# Reading a nanobody interface, substitution by substitution

The target is a DSBA-like thioredoxin domain-containing protein from Tissierellia: MKIEIFSDFMCPYCYIGLKSLERAIEKSGVKPEIEFLAYELNPNIKSEHKKLKDTIKEKHNLNDYEVQGTMNRIVKYAKEEGLDYNMEDAIAANTHLAHLAMKYAKSVNKDHEFEEELMKAAFIKGEDVGDIEVINRIAGAIGIDVDEMLEFIDMDSTKALVLDDNHKAEALGVKVIPTYRIDEDRIIEGTLDTAEWIEILNGAE

The starting binder is a 115-residue nanobody: QLQLVESGGGLVQAGGSMRLSCAASRNVAGDILGWHRQAPGKQRELVAKIYETGAEYADSVKGRFTISRDNTKNTVYLQMNSLKVEDTAVYYCAALDLKLFYTYWGQGTQVTVSS

In silico complex, binder last:
């Protein structure tokens, strides 16, 4: 079974959804091939250290009560997955460099570790995941050769891989994330709980 | 995918009243529900929205329009009183899904206010 995941490092439900999938893998003993595909929620955002909360408020024209309620729900759902989100300090970042680095991480079989650590940086530690110094530190901490990564992400062929992921999302009509594609056929929009994932992993659908 | 279906539009004389309804295909209690309108040659504008703890209105409709919802029927309403010719527009139901950060739209219903 192959699971493609359209994801962004600025997507709090992408990390929440990953935890329920990982729990389903553990409980079922079924080990799907997982591929993370780049989907950039805000490809033109400038790295100005704005709070993610304020960016969400502006993008969706929310009032103070609506945005606070939204943040509270995200924190609640993250807590249910064992994640202590700090949405108040989360920084809105341009994620293009992070997606380029993810392509290198995949080439050295560290994509799962890189995804986990970058999501922790974004939603738990309040770090700017668009900052190359943050990306380099995280990559080094999980054993990635940072000099090789920096050479790799500067290549036109690497830039094309991220563009291809975004183009694949457009061709499939992906408008929301996380979006899952099962065995290059079935499309699932939004998070599933662990029980729903177990049913899919066992071939019930 | 959420589907929204508006009803209740039509022709009404200035000073009259009309009630719009929007039926949702799933539970929408957690969504921000609203009505927008688009007059010919103008941009779509928010008319009213309803969220868990309150409602908001455009200044042009305050005191004349009331938004409400019935979560047992997954339906949002717009009561429009003291209608003016400038209220003539296509009225769209909207639901903002706060997990997907995506707004679903109805197909719209025409409201025409004649003098």
């Amino acid at each position: 079974m192959k699971i493609e995941i359209f994801s962004d490092f600025m997507c709090p439900y992408c990390y929440i959804g990953l935890k329920s999938l990982e729990r389903a893998i553990e409980k079922s003993g079924v080990k799907p091939e997982i591929e993370f595909l780049a989907y950039e929620l805000n490809p033109n955002i400038k790295s100005e250290h704005k709070k993610l909360k304020d960016t969400i408020k502006e993008k969706h024209n929310l009032n103070d009560y609506e945005v606070q309620g939204t943040m509270n729900r995200i924190v609640k759902y993250a807590k249910e997955e064992g994640l202590d989100y700090n949405m108040e300090d989360a920084i809105a970042a341009n994620t293009h460099l992070a997606h380029l680095a993810m392509k290198y991480a995949k080439s050295v079989n560290k994509d799962h570790e890189f995804e986990e650590e970058l999501m922790k940086a974004a939603f738990i530690k309040g770090e700017d995941v668009g900052d190359i110094e943050v990306i380099n530190r995280i990559a080094g901490a999980i054993g990635i050769d940072v000099d090789e990564m920096l050479e790799f992400i500067d290549m036109d062929s690497t830039k094309a891989l991220v563009l291809d992921d975004n183009h694949k999302a457009e061709a499939l009509g992906v408008k929301v994330i996380p979006t899952y594609r099962i065995d290059e056929d079935r499309i699932i929009e939004g998070t599933l709980d662990t029980a729903e994932w177990i049913e899919i992993l066992n071939g019930a659908e | 995918q959420l589907q929204l279906v508006e009803s209740g539009g039509g022709l009404v004389q200035a000073g009259g009243s009309m009630r719009l309804s929007c039926a949702a295909s799933r539970n929408v209690a957690g969504d921000i529900l609203g009505w927008h309108r688009q007059a010919p040659g103008k941009q779509r504008e928010l008319v009213a929205k309803i969220y868990e703890t309150g409602a908001e209105y455009a200044d042009s409709v305050k005191g004349r329009f009331t938004i409400s919802r019935d979560n047992t029927k997954n339906t949002v309403y717009l009561q429009m009183n003291s209608l003016k010719v400038e209220d003539t527009a296509v009225y769209y139901c909207a639901a903002l899904d706060l997990k997907l950060f995506y707004t679903y739209w109805g197909q719209g219903t025409q409201v025409t206010v004649s003098s």

Numbering runs sequentially along each chain and does not follow an antibody scheme.

The site combines helices and loops. The binder's CDR1 and CDR2 meet a polar stretch of the target around Asn61, Asn63 and Glu66. CDR3 lies against the target's helical residues Tyr13, Ile56, His60, Thr70, Ile74 and Tyr77, and reaches a loop bearing Lys175 and Val176.

All structures and outcomes here are computed predictions, not laboratory measurements. Each mutant is built on and compared with the baseline, the best design up to that point.

## 1. E56H

Binder Glu56, in CDR2, hydrogen-bonds to target Asn63. The predicted outcome for E56H is a large loss of binding. The mutant has no reliable docked structure, so we cannot tell whether the trouble lies in removing glutamate or in adding histidine. The baseline stands.

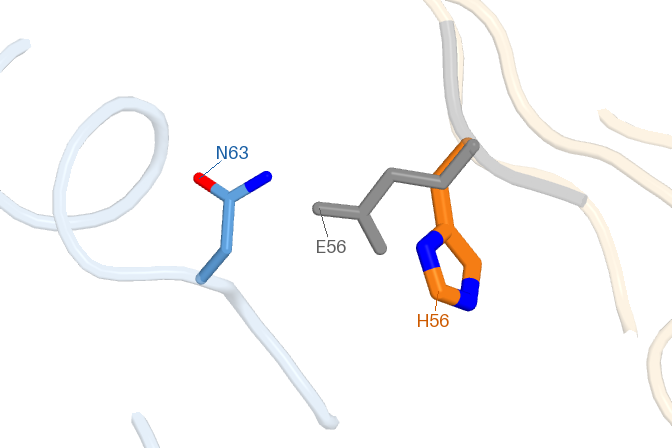
E56H beside target Asn63, with the old side chain in gray, the new one in orange and target residues in blue. Throughout, dashed lines are the polar contacts of just the one model drawn; the text follows the consensus of the predictions, so the two can differ.

## 2. F101Y

Binder Phe101, in CDR3, nestles among target Tyr13, Ile56, His60, Thr70 and Ile74. Predicted binding by F101Y falls far behind the baseline, and no convincing complex emerges. Tyrosine adds only a hydroxyl, which suggests that this largely nonpolar pocket lacks either the room or a partner for it. Phe101 stays.

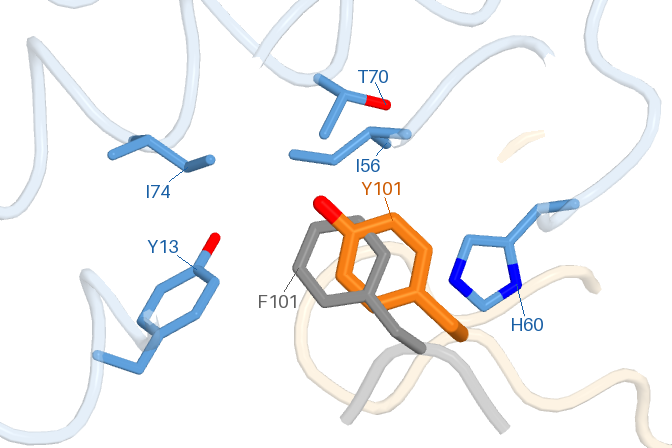
F101Y among target Tyr13, Ile56, His60, Thr70 and Ile74.

## 3. L96M

Binder Leu96, in CDR3, only grazes target His60 and Leu62. L96M yields a binder expected to grip far less firmly, and it is dropped. Its placement on the target is uncertain, and such light contacts do not explain so large a loss. Perhaps branched leucine helps to shape CDR3.

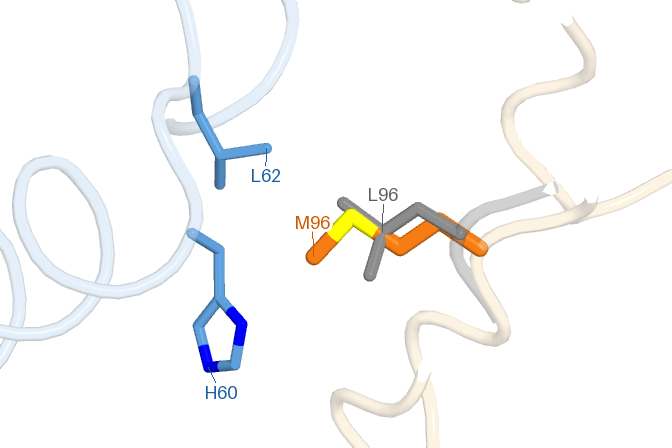
L96M near target His60 and Leu62.

## 4. E56F and L98Q

Two binder residues change: Glu56, the partner of target Asn63, and CDR3's Leu98, which brushes target Tyr13, Thr70 and Arg73. The mutant shows a steep drop in predicted affinity, and neither substitution is kept. No dependable binding geometry is found, and this pair alone cannot tell us how to divide the blame.

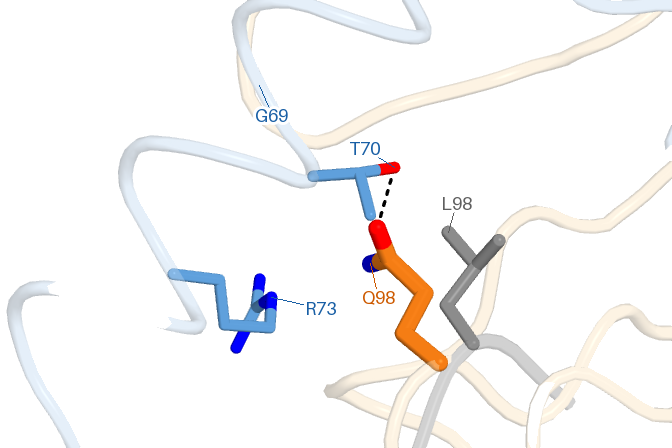
L98Q with target Gly69, Thr70 and Arg73.

## 5. K99Y and Y102D

In the binder's CDR3, Lys99 rests against target Tyr13 and Tyr77, and Tyr102 against target Lys175 and Val176. Together, K99Y and Y102D make modelled binding much weaker and are discarded. The complex is poorly defined. A short, charged aspartate may be a poor replacement for a ring lying on valine, but either substitution could be responsible.

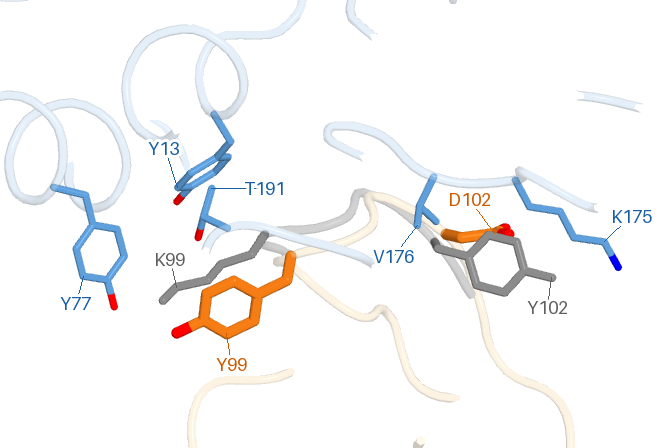
K99Y and Y102D overlaid on the earlier design's pose, with target Tyr13, Tyr77, Lys175, Val176 and Thr191.

## 6. I32Y and E56F

Binder Ile32, in CDR1, leans on target Glu66, while binder Glu56 bonds to target Asn63. Grafting I32Y and E56F onto the baseline greatly loosens its predicted grip, so both are set aside. The mutant cannot be placed with confidence. A bulky tyrosine might crowd the target helix, though this pair does not isolate that effect.

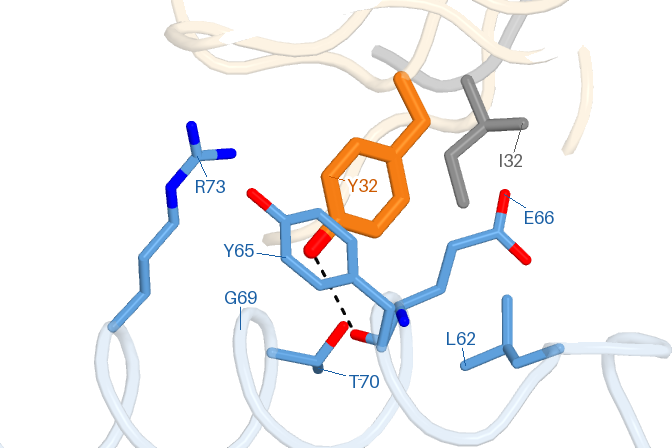
I32Y facing target Leu62, Tyr65, Glu66, Gly69, Thr70 and Arg73.

## 7. L100T

Binder Leu100, in CDR3, makes a hydrophobic contact with target Val176. The computed outcome for L100T is a loss, and the starting design remains the baseline. There is no trustworthy pose to inspect, but threonine may be too short to reach the valine well.

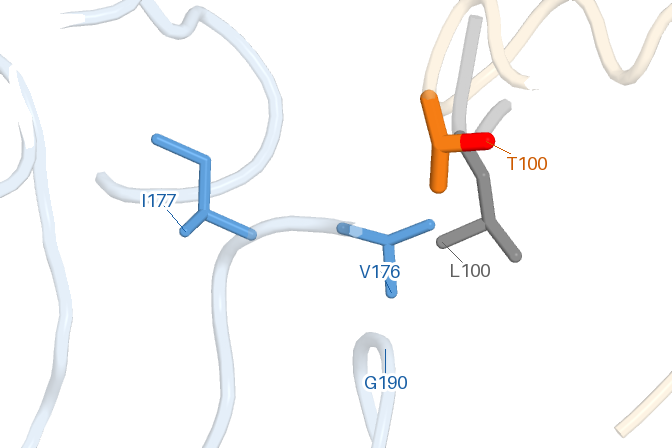
L100T near target Val176, Ile177 and Gly190.

## 8. L33V

Binder Leu33, in CDR1, has no lasting contact with the target. Predicted binding by L33V surpasses that of the baseline, and the mutant takes its place. Val33 makes no steady contact either, so contacts do not explain the gain. An indirect effect on the nanobody's own packing is possible.

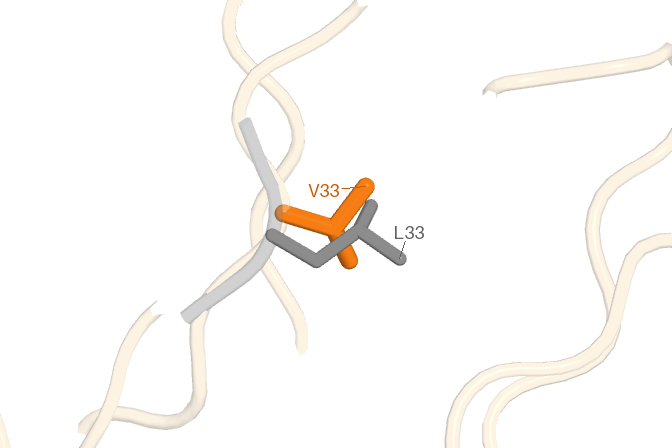
L33V, with no target residue close enough to draw.

## 9. K99D and L100K

In the current baseline, binder Lys99 touches target Tyr13 and Tyr77 and hydrogen-bonds to Thr191. Binder Leu100 sits on target Val176. K99D with L100K yields a binder predicted to hold the target more firmly, and both are carried forward.

Asp99 forms a salt bridge with target Arg73, and both hydrogen-bonds to and packs against Tyr77. Lys100 keeps the contact with target Val176 and adds a salt bridge to Glu189, as suits a long hydrocarbon stem with a charged tip. The backbone of binder Leu98 also gains a hydrogen bond to target Tyr13. Better charge matching probably helps, but the credit belongs to the pair.

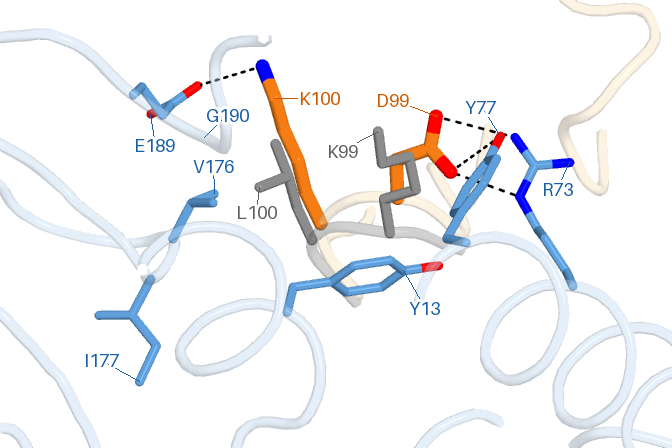
K99D and L100K with target Tyr13, Arg73, Tyr77, Val176, Ile177, Glu189 and Gly190.

## 10. K49I

Binder Lys49, in CDR2, hydrogen-bonds to the backbone of target Asn61 and lies against Glu66, forming a salt bridge with it. K49I brings a large loss in predicted affinity and is rejected. No credible docking remains, plausibly because isoleucine can supply neither the charge nor the hydrogen bond.

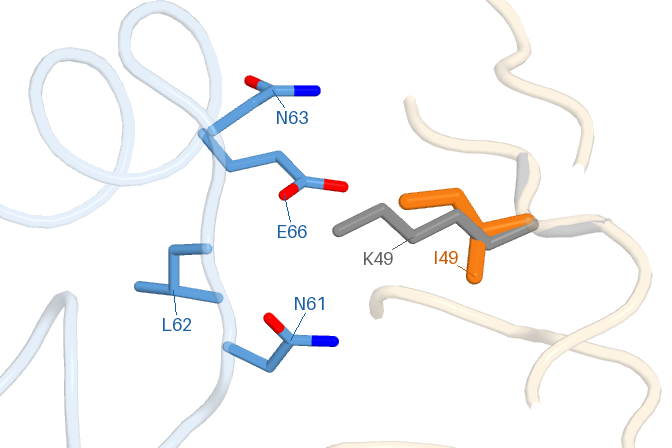
K49I overlaid on the earlier design's pose, with target Asn61, Leu62, Asn63 and Glu66.

## 11. K100L and F101Q

Binder Lys100, which contacts target Val176 and Glu189, reverts to leucine. Binder Phe101, in the pocket around target Ile56 and Ile74, becomes glutamine. These substitutions make predicted binding far weaker, and the baseline is unchanged. The binding mode is unresolved. A polar amide in that pocket is a reasonable suspect given F101Y, but losing the lysine's charge may also contribute.

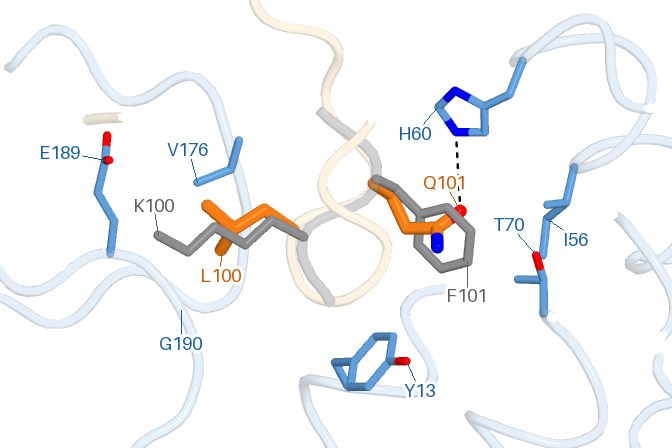
K100L and F101Q with target Tyr13, Ile56, His60, Thr70, Val176, Glu189 and Gly190.

## 12. L98Q

Binder Leu98 now lies against target Arg73, with its backbone bonded to Tyr13. Introducing L98Q alone loosens the modelled grip, so leucine stays.

Gln98 retains both contacts and adds a hydrogen bond to target Thr70, but binder Asp99 loses its bond to target Tyr77. The new bond may not repay that loss and the cost of stripping water from an amide.

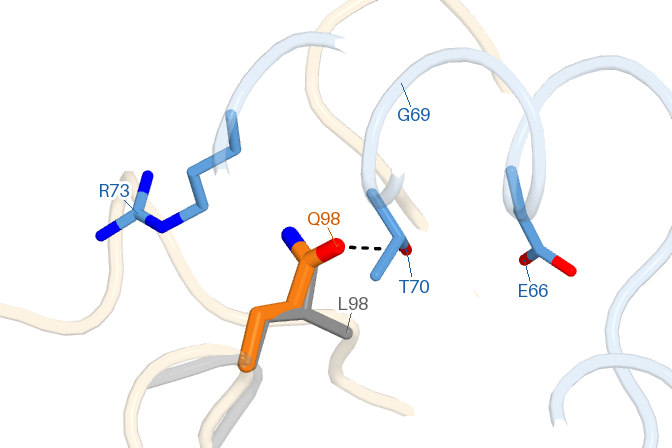
L98Q alongside target Glu66, Gly69, Thr70 and Arg73.

## 13. I32M

Binder Ile32, which rests on target Glu66, becomes the longer methionine. Against the baseline, the predicted outcome is a heavy loss, and the substitution is dropped.

Met32 touches target Leu62 as well as Glu66. However, binder Tyr51 leaves target Glu66, and binder Asp99 trades its contacts with target Tyr77 for a hydrogen bond to Tyr13. The extra reach seems to unsettle other parts of the interface.

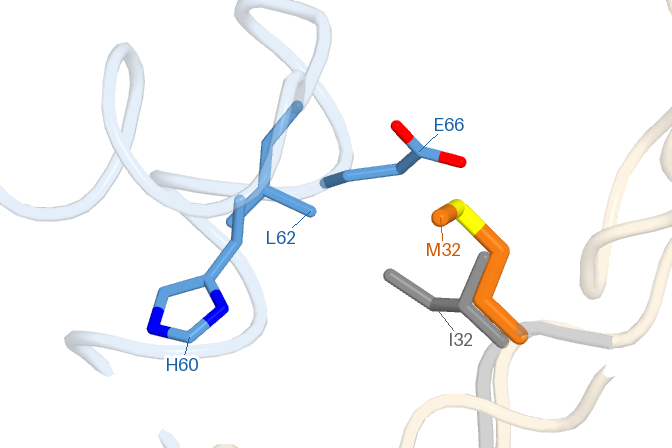
I32M near target His60, Leu62 and Glu66.

## 14. K100Q

Binder Lys100 lies on target Val176 and pairs with Glu189. Computed binding by K100Q trails that of the baseline, so lysine is retained. Gln100 still touches the valine but has no salt bridge, suggesting that positive charge is useful here in addition to packing.

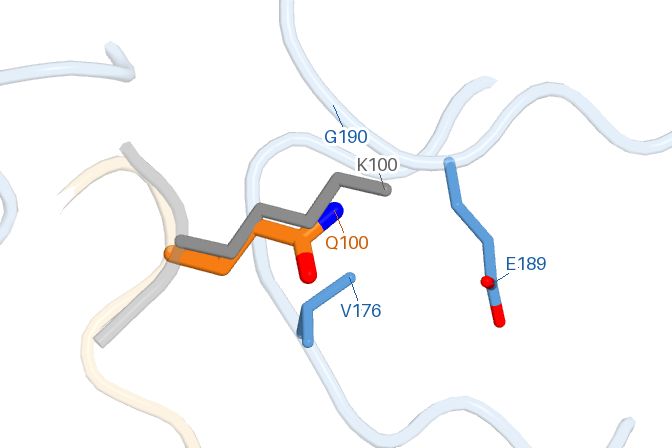
K100Q with target Val176, Glu189 and Gly190.

## 15. D99R

Binder Asp99 engages target Arg73 and Tyr77. Reversing its charge with D99R yields a binder expected to grip less firmly, and aspartate stays.

Arg99 instead touches target Tyr13 and hydrogen-bonds to Thr191, much as lysine did. Binder Glu52 takes over the salt bridge to target Arg73, and binder Tyr51 meets target Tyr65. Meanwhile, binder Lys49 and Leu98 lose their hydrogen bonds to target Asn61 and Tyr13, respectively. The new contacts apparently fail to make up for those surrendered.

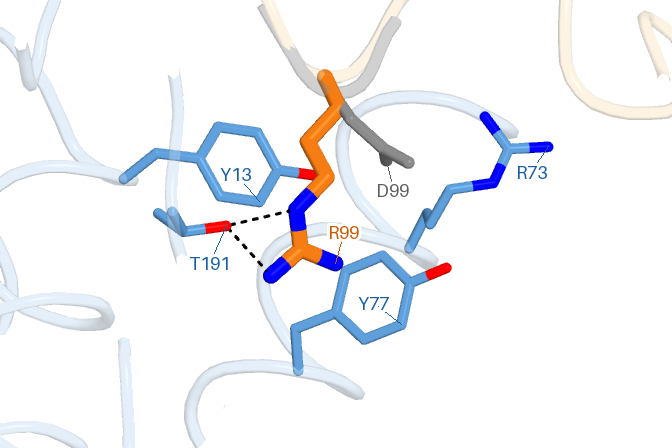
D99R among target Tyr13, Arg73, Tyr77 and Thr191.

## 16. G54K

Binder Gly54, in CDR2, makes no persistent target contact. G54K gives a large gain in predicted affinity and becomes the baseline.

Lys54 packs against target Tyr65. Binder Tyr51 and Glu52 now lie against that tyrosine too, with Glu52 also hydrogen-bonding to it. The benefit probably comes from this wider engagement of CDR2 as well as from the lysine itself.

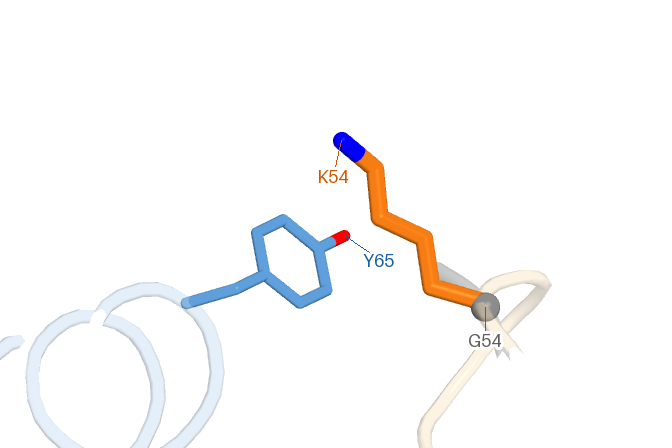
G54K beside target Tyr65.

## 17. E56F

Binder Glu56 still bonds to target Asn63, but it also sits near the like charge of target Glu66. E56F alone makes predicted binding about the same, and it is not adopted.

Phe56 rests on target Asn63 and Tyr65, so packing and relief of repulsion may offset the lost hydrogen bond. This casts suspicion on the partner substitutions in mutants 4 and 6, although their baseline was different.

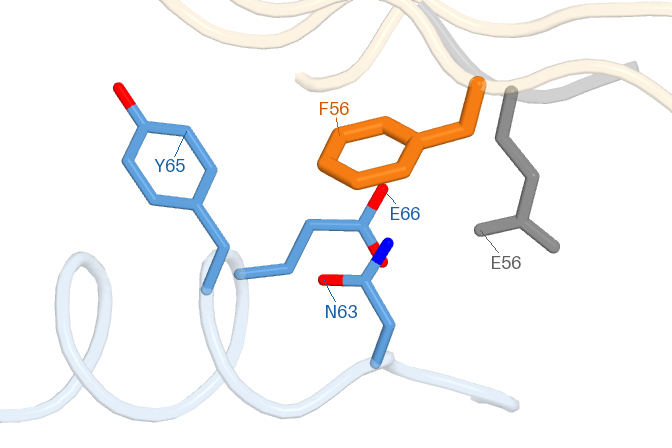
E56F with target Asn63, Tyr65 and Glu66.

## 18. E56Y

The same binder glutamate, bonded to target Asn63 and close to Glu66, now becomes tyrosine. Grafting E56Y onto the baseline leaves its predicted grip essentially unchanged, and Glu56 is kept.

Tyr56 finds no stable partner on the target. Binder Lys100 regains its salt bridge to target Glu189, which the current baseline lacks. The hydrogen bond to target Asn63 therefore appears dispensable in this background.

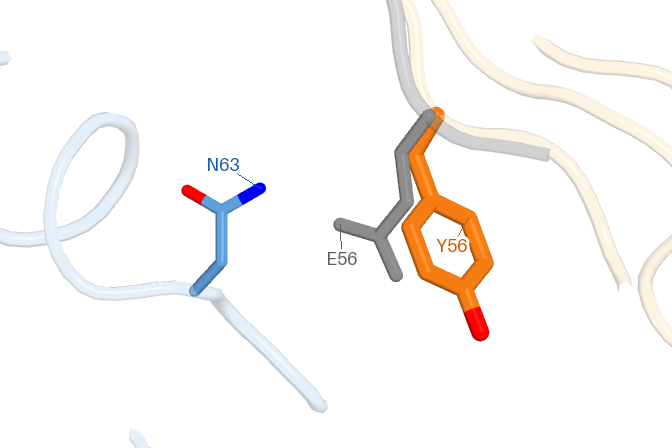
E56Y near target Asn63.

## What this target wants from a binder

The best design overall is mutant 16, which carries L33V, G54K, K99D and L100K. It has a confidently modelled interface and is predicted to bind far better than the starting nanobody.

Its sequence is: QLQLVESGGGLVQAGGSMRLSCAASRNVAGDIVGWHRQAPGKQRELVAKIYETKAEYADSVKGRFTISRDNTKNTVYLQMNSLKVEDTAVYYCAALDLDKFYTYWGQGTQVTVSS

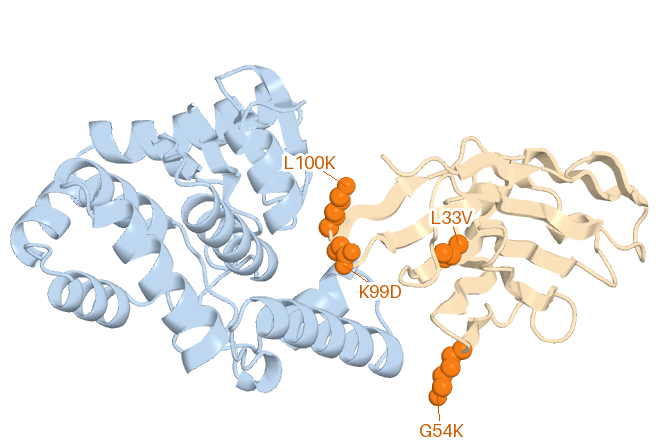
The final complex, with the target in pale blue, the binder in pale orange and side chains that differ from the start as orange spheres.

In CDR3, the predictions favor phenylalanine at 101 for the pocket formed by target Tyr13, Ile56, His60, Thr70 and Ile74. They also favor matched charges nearby: aspartate at 99 for target Arg73 and Tyr77, and lysine at 100 for target Val176 and Glu189, although that salt bridge comes and goes. Leucine is preferred over the alternatives tried at binder positions 96 and 98. Binder Tyr102 covers target Lys175 and Val176, but is never tested alone.

In CDR1 and CDR2, the predictions favor isoleucine at 32 and a positive lysine at 49 against target Glu66, with lysine at 54 joining binder Tyr51 and Glu52 around target Tyr65. Valine at binder position 33 helps for reasons the contacts do not reveal. Position 56 accepts phenylalanine or tyrosine in the final background, though histidine fares badly in the starting one.

The predictions argue against polar groups at binder positions 98 and 101, longer side chains at 32, methionine at 96, loss of the charge at 49, arginine at 99, and neutral polar residues at 100. They also caution against judging a substitution by its own new contacts, since a local gain can come with losses elsewhere in the interface.